# Side-chain replacements in a nanobody against MafB

The target was the bacterial protein MafB: MPEKTVVNQPVGLGSTGRTIPNNLNEKLAMEQALSNPAVGRSLDIPMTDSRWPASDGWVKMSQNINGIEIHYLRNTNTGAVDDFKFK

The starting nanobody, numbered sequentially rather than by an antibody scheme, was: QVQLVESGGGLVQPGGSLRLSCAASGSIPLIIRMGWYRQAPGKQRELVAHILLFGTTKYADSVKGRFTISRDNAKNTVYLQMNSLKPEDTAVYYCNEKALEYDSRGYYYPLDDDSWGQGTQVTVSS

Folding the sequences together gives this model.
């Protein structure tokens, strides 16, 4: 498996949105969402990306932390997470 | 699972300095928080300092202004610079880390528990 560069982007972030925080509130929000992804609410939005099939258990998730909306994906069968981004 | 190896402890006189290091090894996880706790004999373990993924820090009131935490993301290493050491800083210092673990499919999993090092002794005595 190719080695990822940890310095330039957080591992576990996807390619479907902005991942670099612009200010302190965004830094704190993303750190909190990454720390506790199970407590987010599921979004009732269909999975359409074949990298994360709904049939495998993937769902879209959201947390709003101090007005910062963060979306990500969670597999309800395994607990895996991916594709954290700001909205 | 990440393995944590501390170094830099020792015996110093009051007013002296030490620099603790903690290196994370193994698979490269997403490291959300790295930090230091300490435990003196007969006392509960207490947070000394931590540093989050994007550089946000927190310090115990008792060490503010004397201790500085930093991390080197390229080396997956956290440092604690301890200046103006006092006898009450005597304790075992433990490295602590919260991370998402990387699997062979390229997904990340929250770990149930933080990772801990084995500890390094700091003794401040004349």
């Amino acid at each position: 498996m190719p080695e990822k560069t940890v310095v330039n982007q957080p591992v576990g972030l996807g390619s479907t949105g902005r991942t670099i925080p612009n200010n302190l509130n965004e830094k704190l929000a993303m750190e909190q969402a990454l720390s506790n992804p199970a407590v987010g609410r599921s979004l009732d939005i269909p999975m359409t990306d074949s990298r994360w099939p709904a049939s495998d258990g993937w769902v879209k998730m959201s947390q709003n932390i101090n007005g910062i909306e963060i979306h990500y994906l969670r597999n309800t069968n395994t607990g895996a997470v991916d594709d954290f981004k700001f909205k | 699972q990440v393995q944590l190896v501390e170094s830099g402890g020792g015996l110093v006189q009051p007013g002296g300095s030490l620099r603790l290091s903690c290196a994370a090894s193994g698979s490269i996880p997403l490291i959300i928080r790295m930090g230091w706790y300490r435990q003196a004999p007969g006392k509960q373990r207490e947070l000394v300092a931590h540093i989050l993924l994007f550089g946000t820090t927190k310090y115990a009131d008792s060490v503010k202004g004397r201790f500085t935490i930093s991390r080197d993301n390229a080396k997956n290493t956290v440092y604690l610079q301890m200046n103006s050491l006092k006898p009450e800083d005597t304790a075992v210092y433990y490295c602590n880390e919260k991370a998402l673990e990387y699997d062979s499919r390229g997904y990340y999993y929250p770990l149930d528990d933080d990772s801990w090092g084995q500890g390094t002794q700091v003794t401040v005595s004349s």

Every structure and every effect on binding described here was a computational prediction, not a measurement.

## The CDR2 contact with target Glu31

Step 1 combined P29I and L52Q. In the binder, Pro29 had no steady contact with MafB, while Leu52 rested against target Glu31. Placed in the parent (the best design so far), the replacements left predicted binding about where it was, and neither was kept. The pose shifted, but Gln52 still met target Glu31, suggesting that this contact tolerated a polar side chain.

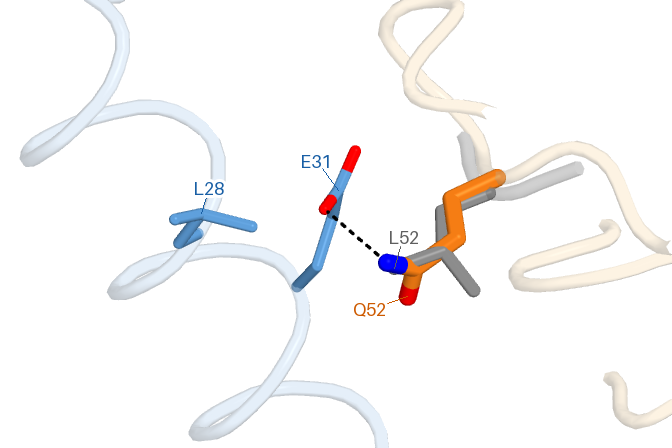
L52Q beside target Leu28 and Glu31, with the old side chain gray, the new one orange and target residues blue. The close-ups each come from a single predicted structure, whose polar contacts are dashed; the description keeps to bonds found in a majority of the models.

Step 2 joined P29I to L52F, again beside target Glu31, and S104L, at a serine with no regular partner. The variant was predicted to bind about as well as the parent, which was retained. Ile29 only grazed target residues 4 to 6, Leu104 stayed free and Phe52 kept the Glu31 contact, so the added hydrophobic surface apparently found little to cover.

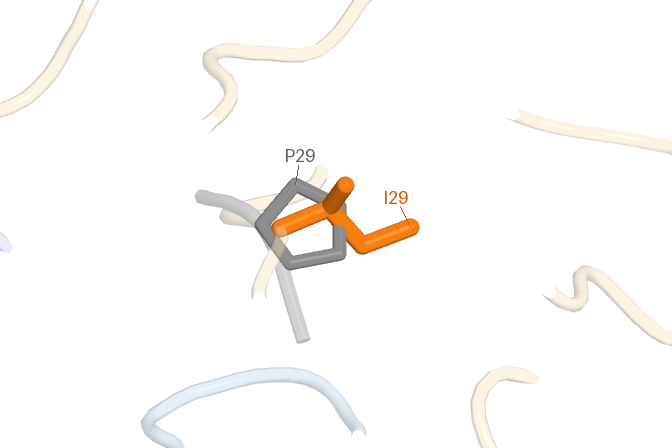
P29I, with no target residue near enough to draw.

## The aromatic side chains of CDR3 and CDR2

Step 3 made G106F and Y107L. Gly106 had no settled contact, whereas Tyr107 lay against target Trp52 and Trp58 and hydrogen-bonded to the backbone of target Arg51. Carrying both, the binder was predicted to be weaker than the parent and was dropped. Phe106 reached target Leu13, and Leu107 met target Trp58 and Ala80. These contacts probably could not make up for the lost ring and hydroxyl of tyrosine.

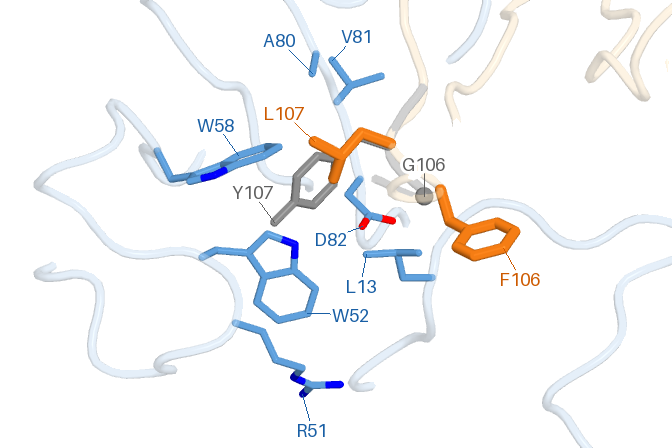
Y107L and G106F among target Leu13, Arg51, Trp52, Trp58 and Ala80.

Step 4 introduced F54L, L100Y and S104F. Phe54 sat among target Pro21, Lys27, Met30 and Glu31, its backbone hydrogen-bonded to Glu31. Leu100 brushed target Leu34 and Val81, and Ser104 was free. The set shifted predicted binding unfavorably and was discarded.

Leu54 exchanged target Pro21 for Val7, Tyr100 gained packing and a hydrogen bond to the backbone of target Leu34, and Phe104 found no partner. In the altered pose, binder Leu30 and Ile32 both left target Leu34. Lost nonpolar packing may have outweighed the new contacts.

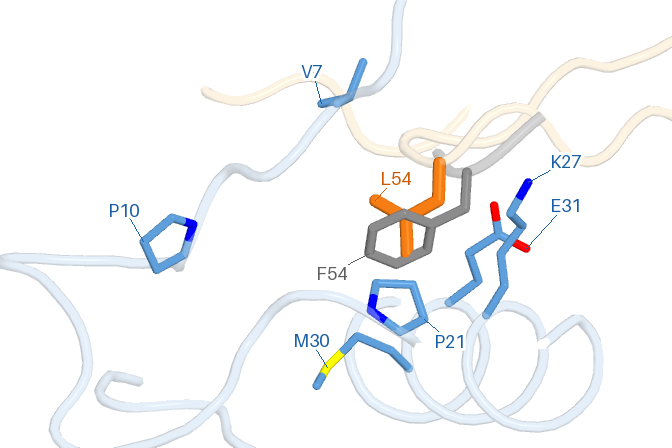
F54L near target Val7, Pro21, Lys27, Met30 and Glu31.

## The target's helical face and the loops around it

Step 5 paired L52A, at the contact with target Glu31, with A99R, where alanine had no lasting contact. This variant was predicted to bind better and became the parent. Ala52 still touched Glu31, and Arg99 made no steady contact. As the pose shifted, binder Leu53 lost its backbone hydrogen bond to target Glu31, while binder Thr56 gained a bond to that glutamate and packed against target Lys27.

Unlike glutamine or phenylalanine, the small alanine may have let CDR2 settle more closely on the helix, although an indirect effect of Arg99 could not be excluded.

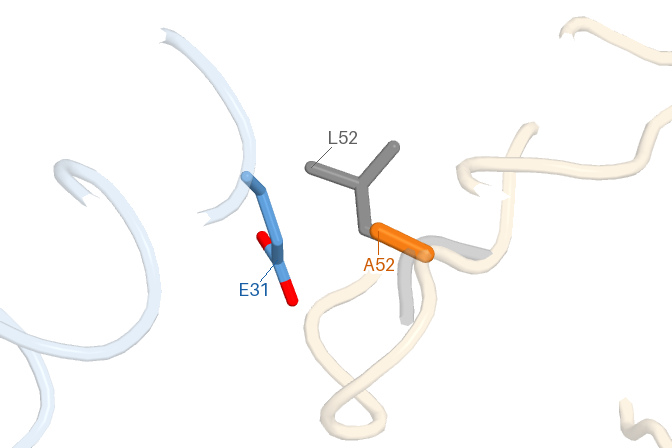
L52A beside target Glu31.

Step 6 made I32V and L53Q. Ile32 lay on target Leu34 and Ser35, and Leu53 now touched target Val7. With these replacements the binder was expected to be far weaker than the parent, and they were rejected. No reliable pose emerged, but trimming one hydrophobic side chain and making another polar plausibly weakened both contacts.

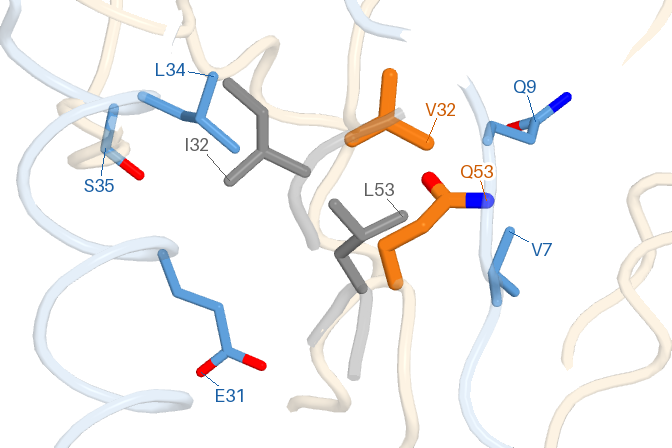
L53Q and I32V overlaid on the parent's pose, near target Val7, Leu34 and Ser35.

Step 7 brought P29S, E101D and L111A to positions without steady target contacts. Together they left computed binding essentially unchanged, and the parent stood. The new residues were also unengaged, which probably explained the tolerance.

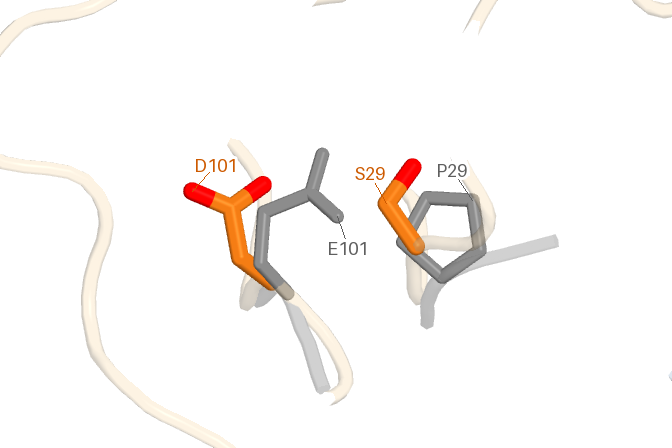
P29S and E101D, with no target residue within drawing range.

Step 8 combined F54Q, G55I and Y108W. Phe54 occupied its site by target Met30, and Gly55 skimmed target Glu3 and Glu31. Tyr108 covered target Val11, Gly12 and Val81, pairing backbone to backbone with Val81. The variant was predicted to bind far worse and was set aside. It could not be placed with confidence; loss of the Phe54 ring or crowding by the two larger residues could have been responsible.

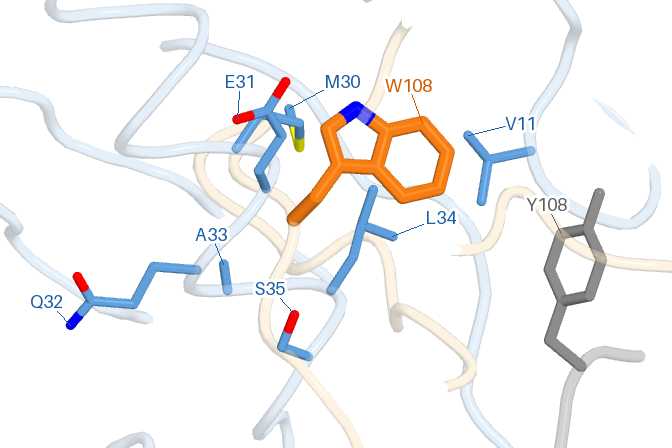
Y108W overlaid on the parent's pose, near target Val11, Met30 and Leu34.

Step 9 introduced T56F and R105F. Thr56 touched target Lys27 and Leu28 and hydrogen-bonded to Glu31, while Arg105 formed a salt bridge with target Asp56. Carrying both phenylalanines, the binder was modelled as far weaker, and neither was kept. Phe56 lay on target Leu24 and Leu28, and Phe105 had no steady partner. Nonpolar rings cannot replace bonds to carboxylates, which likely accounted for the loss.

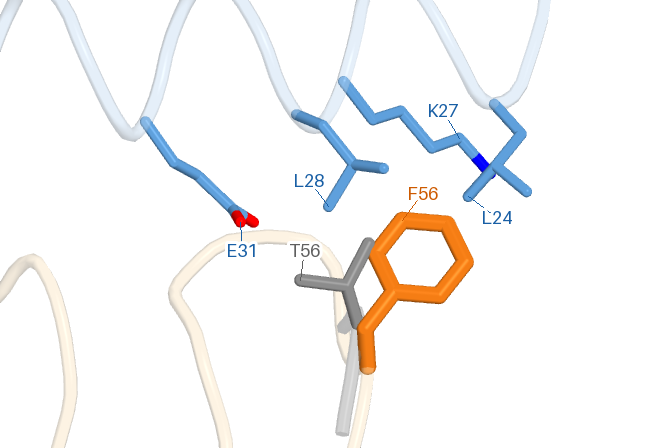
T56F against target Leu24, Lys27, Leu28 and Glu31.

Step 10 made L53A, F54I and Y108V, changing the residues that met target Val7, the Met30 site and Val81, respectively. These replacements shifted predicted binding very unfavorably and were dropped. The pose was uncertain, but all three side chains were smaller and may have left hydrophobic surfaces uncovered.

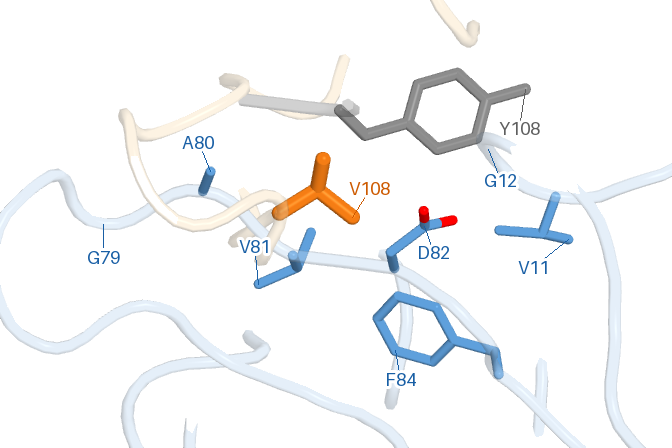
Y108V overlaid on the parent's pose, near target Val11, Gly12 and Val81.

Step 11 tested R33K, G55S and L100Y. The old residues made only glancing contacts: Arg33 with target Ser35, Gly55 with target Glu3 and Glu31, and Leu100 with target Leu34 and Val81. The variant was predicted to bind far worse and was not retained. It had no dependable pose, and such light contacts did not explain so large an effect.

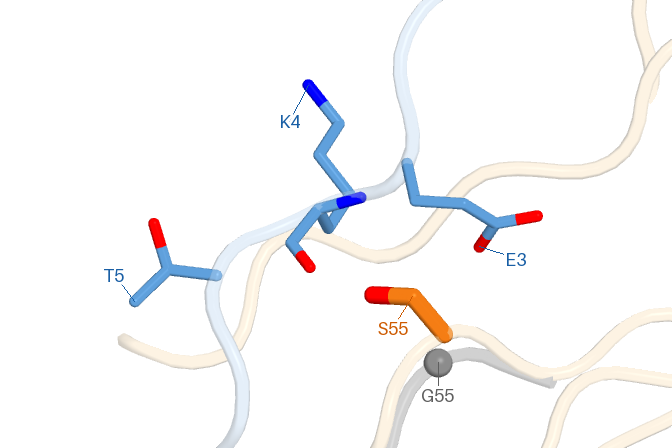
G55S overlaid on the parent's pose, near target Glu3, Lys4 and Thr5.

Step 12 placed I32Y at the contact with target Leu34 and Ser35, L53K by target Val7, and F54W in the site by target Met30. With all three, the binder was expected to be much weaker, so the parent remained. No clear pose was found. The larger rings may not have fitted, and lysine would have brought charge to a nonpolar contact.

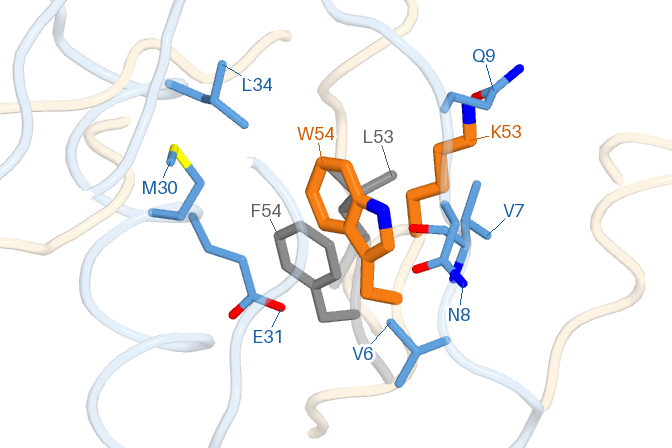
F54W and L53K overlaid on the parent's pose, near target Val7, Met30, Glu31 and Leu34.

Step 13 combined A52F, F54N and K98Q. Ala52 and Phe54 both touched target Glu31, and Lys98 leaned on target Ser35. In the parent, the set sharply lowered predicted binding and was rejected. The complex could not be modelled reliably. Because Phe52 had been tolerated in step 2, the small polar Asn54 was a likelier cause, although Phe52 may also have undone the gain of step 5.

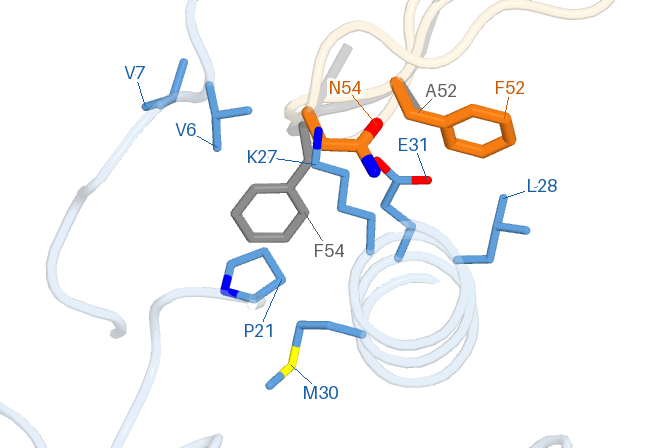
F54N and A52F overlaid on the parent's pose, near target Pro21, Lys27, Met30 and Glu31.

## Along the CDR3 loop

Step 14 made L100R and G106P. Leu100 lightly touched target Leu34 and Val81, as Gly106 now did target Gly12 and Leu13. The variant was predicted to bind far worse and was discarded. Its placement was unresolved; charge beside hydrophobic residues, or proline restricting a flexible backbone, might have disturbed the loop.

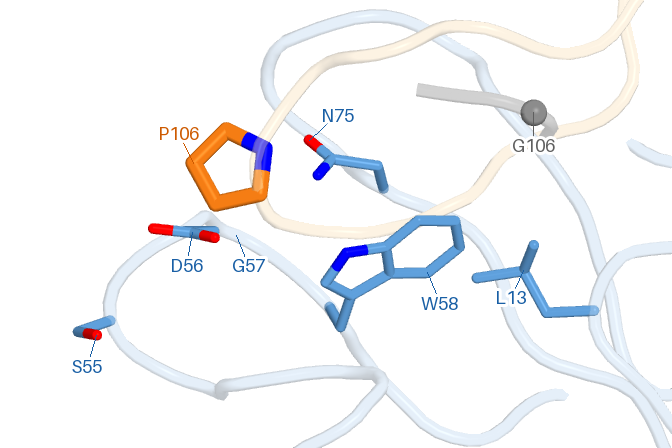
G106P overlaid on the parent's pose, near target Leu13, Asp56 and Trp58.

Step 15 introduced I32K, R105V and Y108T, where the old residues met target Leu34, Asp56 and Val81, respectively. Carrying these, the binder was computed to be far weaker than the parent and was dropped. No trustworthy pose resulted, possibly because the set removed a nonpolar contact, a salt bridge and an aromatic ring at once.

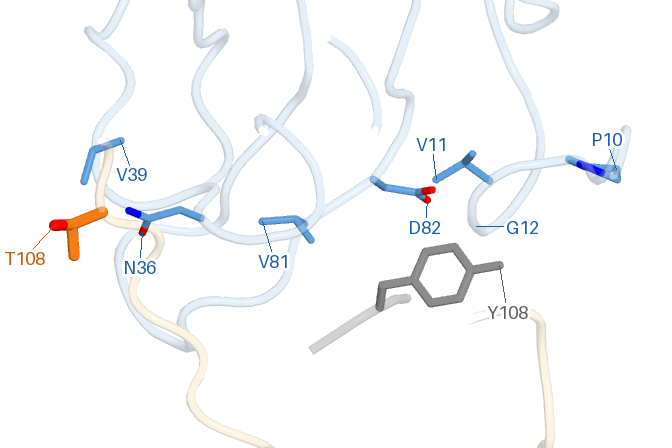
Y108T overlaid on the parent's pose, near target Val11, Gly12 and Val81.

Step 16 paired L100R, near target Leu34 and Val81, with R105H, at the salt bridge to target Asp56. The pair moved predicted binding strongly downward and was not kept. The pose was again uncertain. Histidine, shorter and mostly neutral, would probably bridge poorly, but Arg100, shared with step 14, was equally suspect.

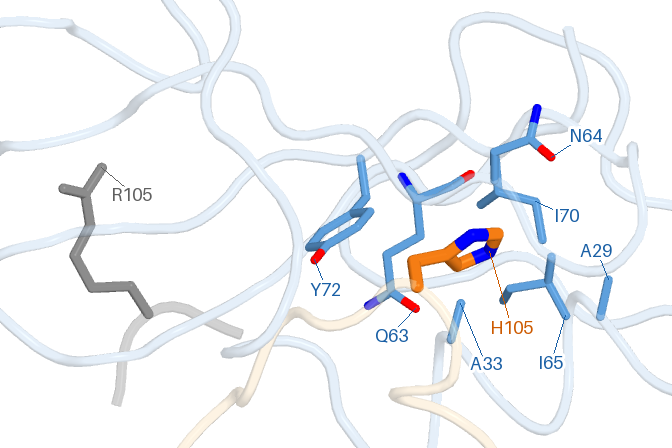
R105H overlaid on the parent's pose, near target Gln63, Ile65 and Tyr72.

Step 17 combined R33G, F54L and Y109W. Arg33 grazed target Ser35, Phe54 filled the site by target Met30, and Tyr109 rested on target Gly79. The variant was predicted to bind far worse, leaving the parent in place. Without a reliable pose the cause was unclear, though Leu54 had also accompanied a loss in step 4.

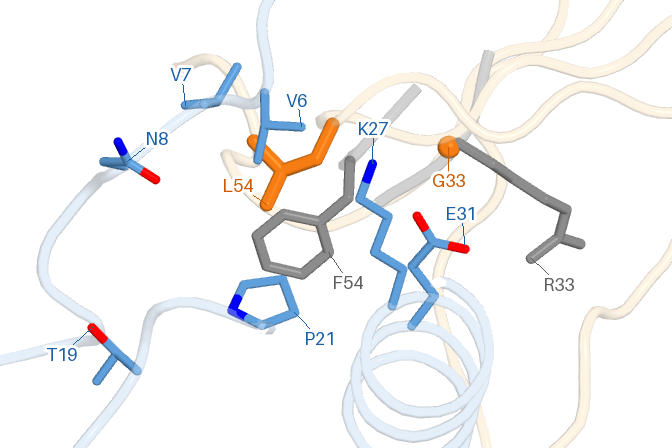
F54L and R33G overlaid on the parent's pose, near target Val7, Pro21, Lys27 and Glu31.

Step 18 made E101D, Y102V and Y109L. Glu101 and Tyr102 had no steady partners, while Tyr109 lay on target Gly79. Carrying these replacements, the binder was predicted to be stronger than the parent, and all three were kept. Asp101 and Val102 remained unengaged, Leu109 packed against target Ala80, and binder Pro110 gained a contact with target Val81. Leucine may have seated the loop better along this strand, but its effect was not separated from those of the other two.

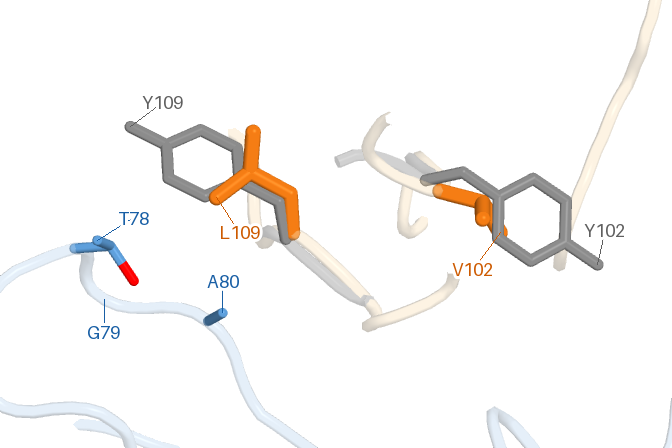
Y109L and Y102V with target Thr78, Gly79 and Ala80.

## The interface as a whole

The best design carried L52A, A99R, E101D, Y102V and Y109L. Its interface was modelled with confidence, and it was predicted to bind far better than the starting nanobody.

Its sequence was: QVQLVESGGGLVQPGGSLRLSCAASGSIPLIIRMGWYRQAPGKQRELVAHIALFGTTKYADSVKGRFTISRDNAKNTVYLQMNSLKPEDTAVYYCNEKRLDVDSRGYYLPLDDDSWGQGTQVTVSS

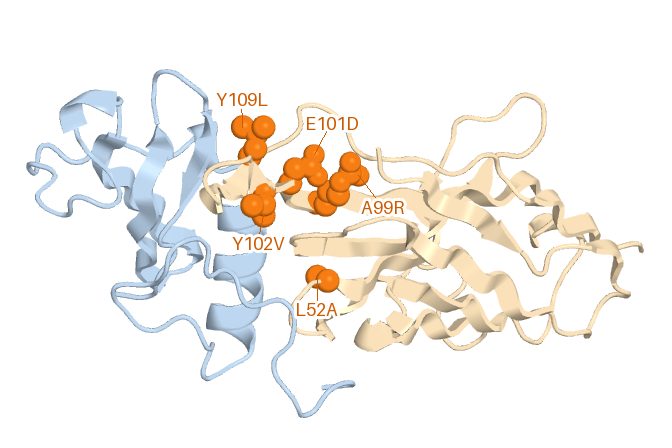
The final complex, with MafB pale blue, the binder pale orange and the side chains that differ from the start as orange spheres.

The predictions favored a binder that gripped two parts of MafB. On the helical face, binder Phe54 supplied a ring among target Pro21, Lys27, Met30 and Glu31, while Thr56 supplied a hydrogen bond to Glu31, with a small residue at position 52 alongside. Hydrophobic Ile32 of the binder covered target Leu34 and, with Lys98, target Ser35.

In CDR3, the predictions favored tyrosines at 107, against target Trp52 and Trp58, and at 108, against target Val11, Gly12 and Val81. Both combined packing with a hydrogen bond to the target backbone. Nonpolar Leu109 and Pro110 continued the contact over target Ala80, Val81 and Pro37.

Since every step changed several residues, each preference remained an inference. The predictions disfavored sets that replaced binder Ile32, Phe54, Tyr107 or Tyr108, removed the polar groups of Thr56 or Arg105, enlarged Gly55 or Gly106, or put arginine or tyrosine at position 100. Adding hydrophobic side chains where MafB offered no steady partner brought no predicted gain.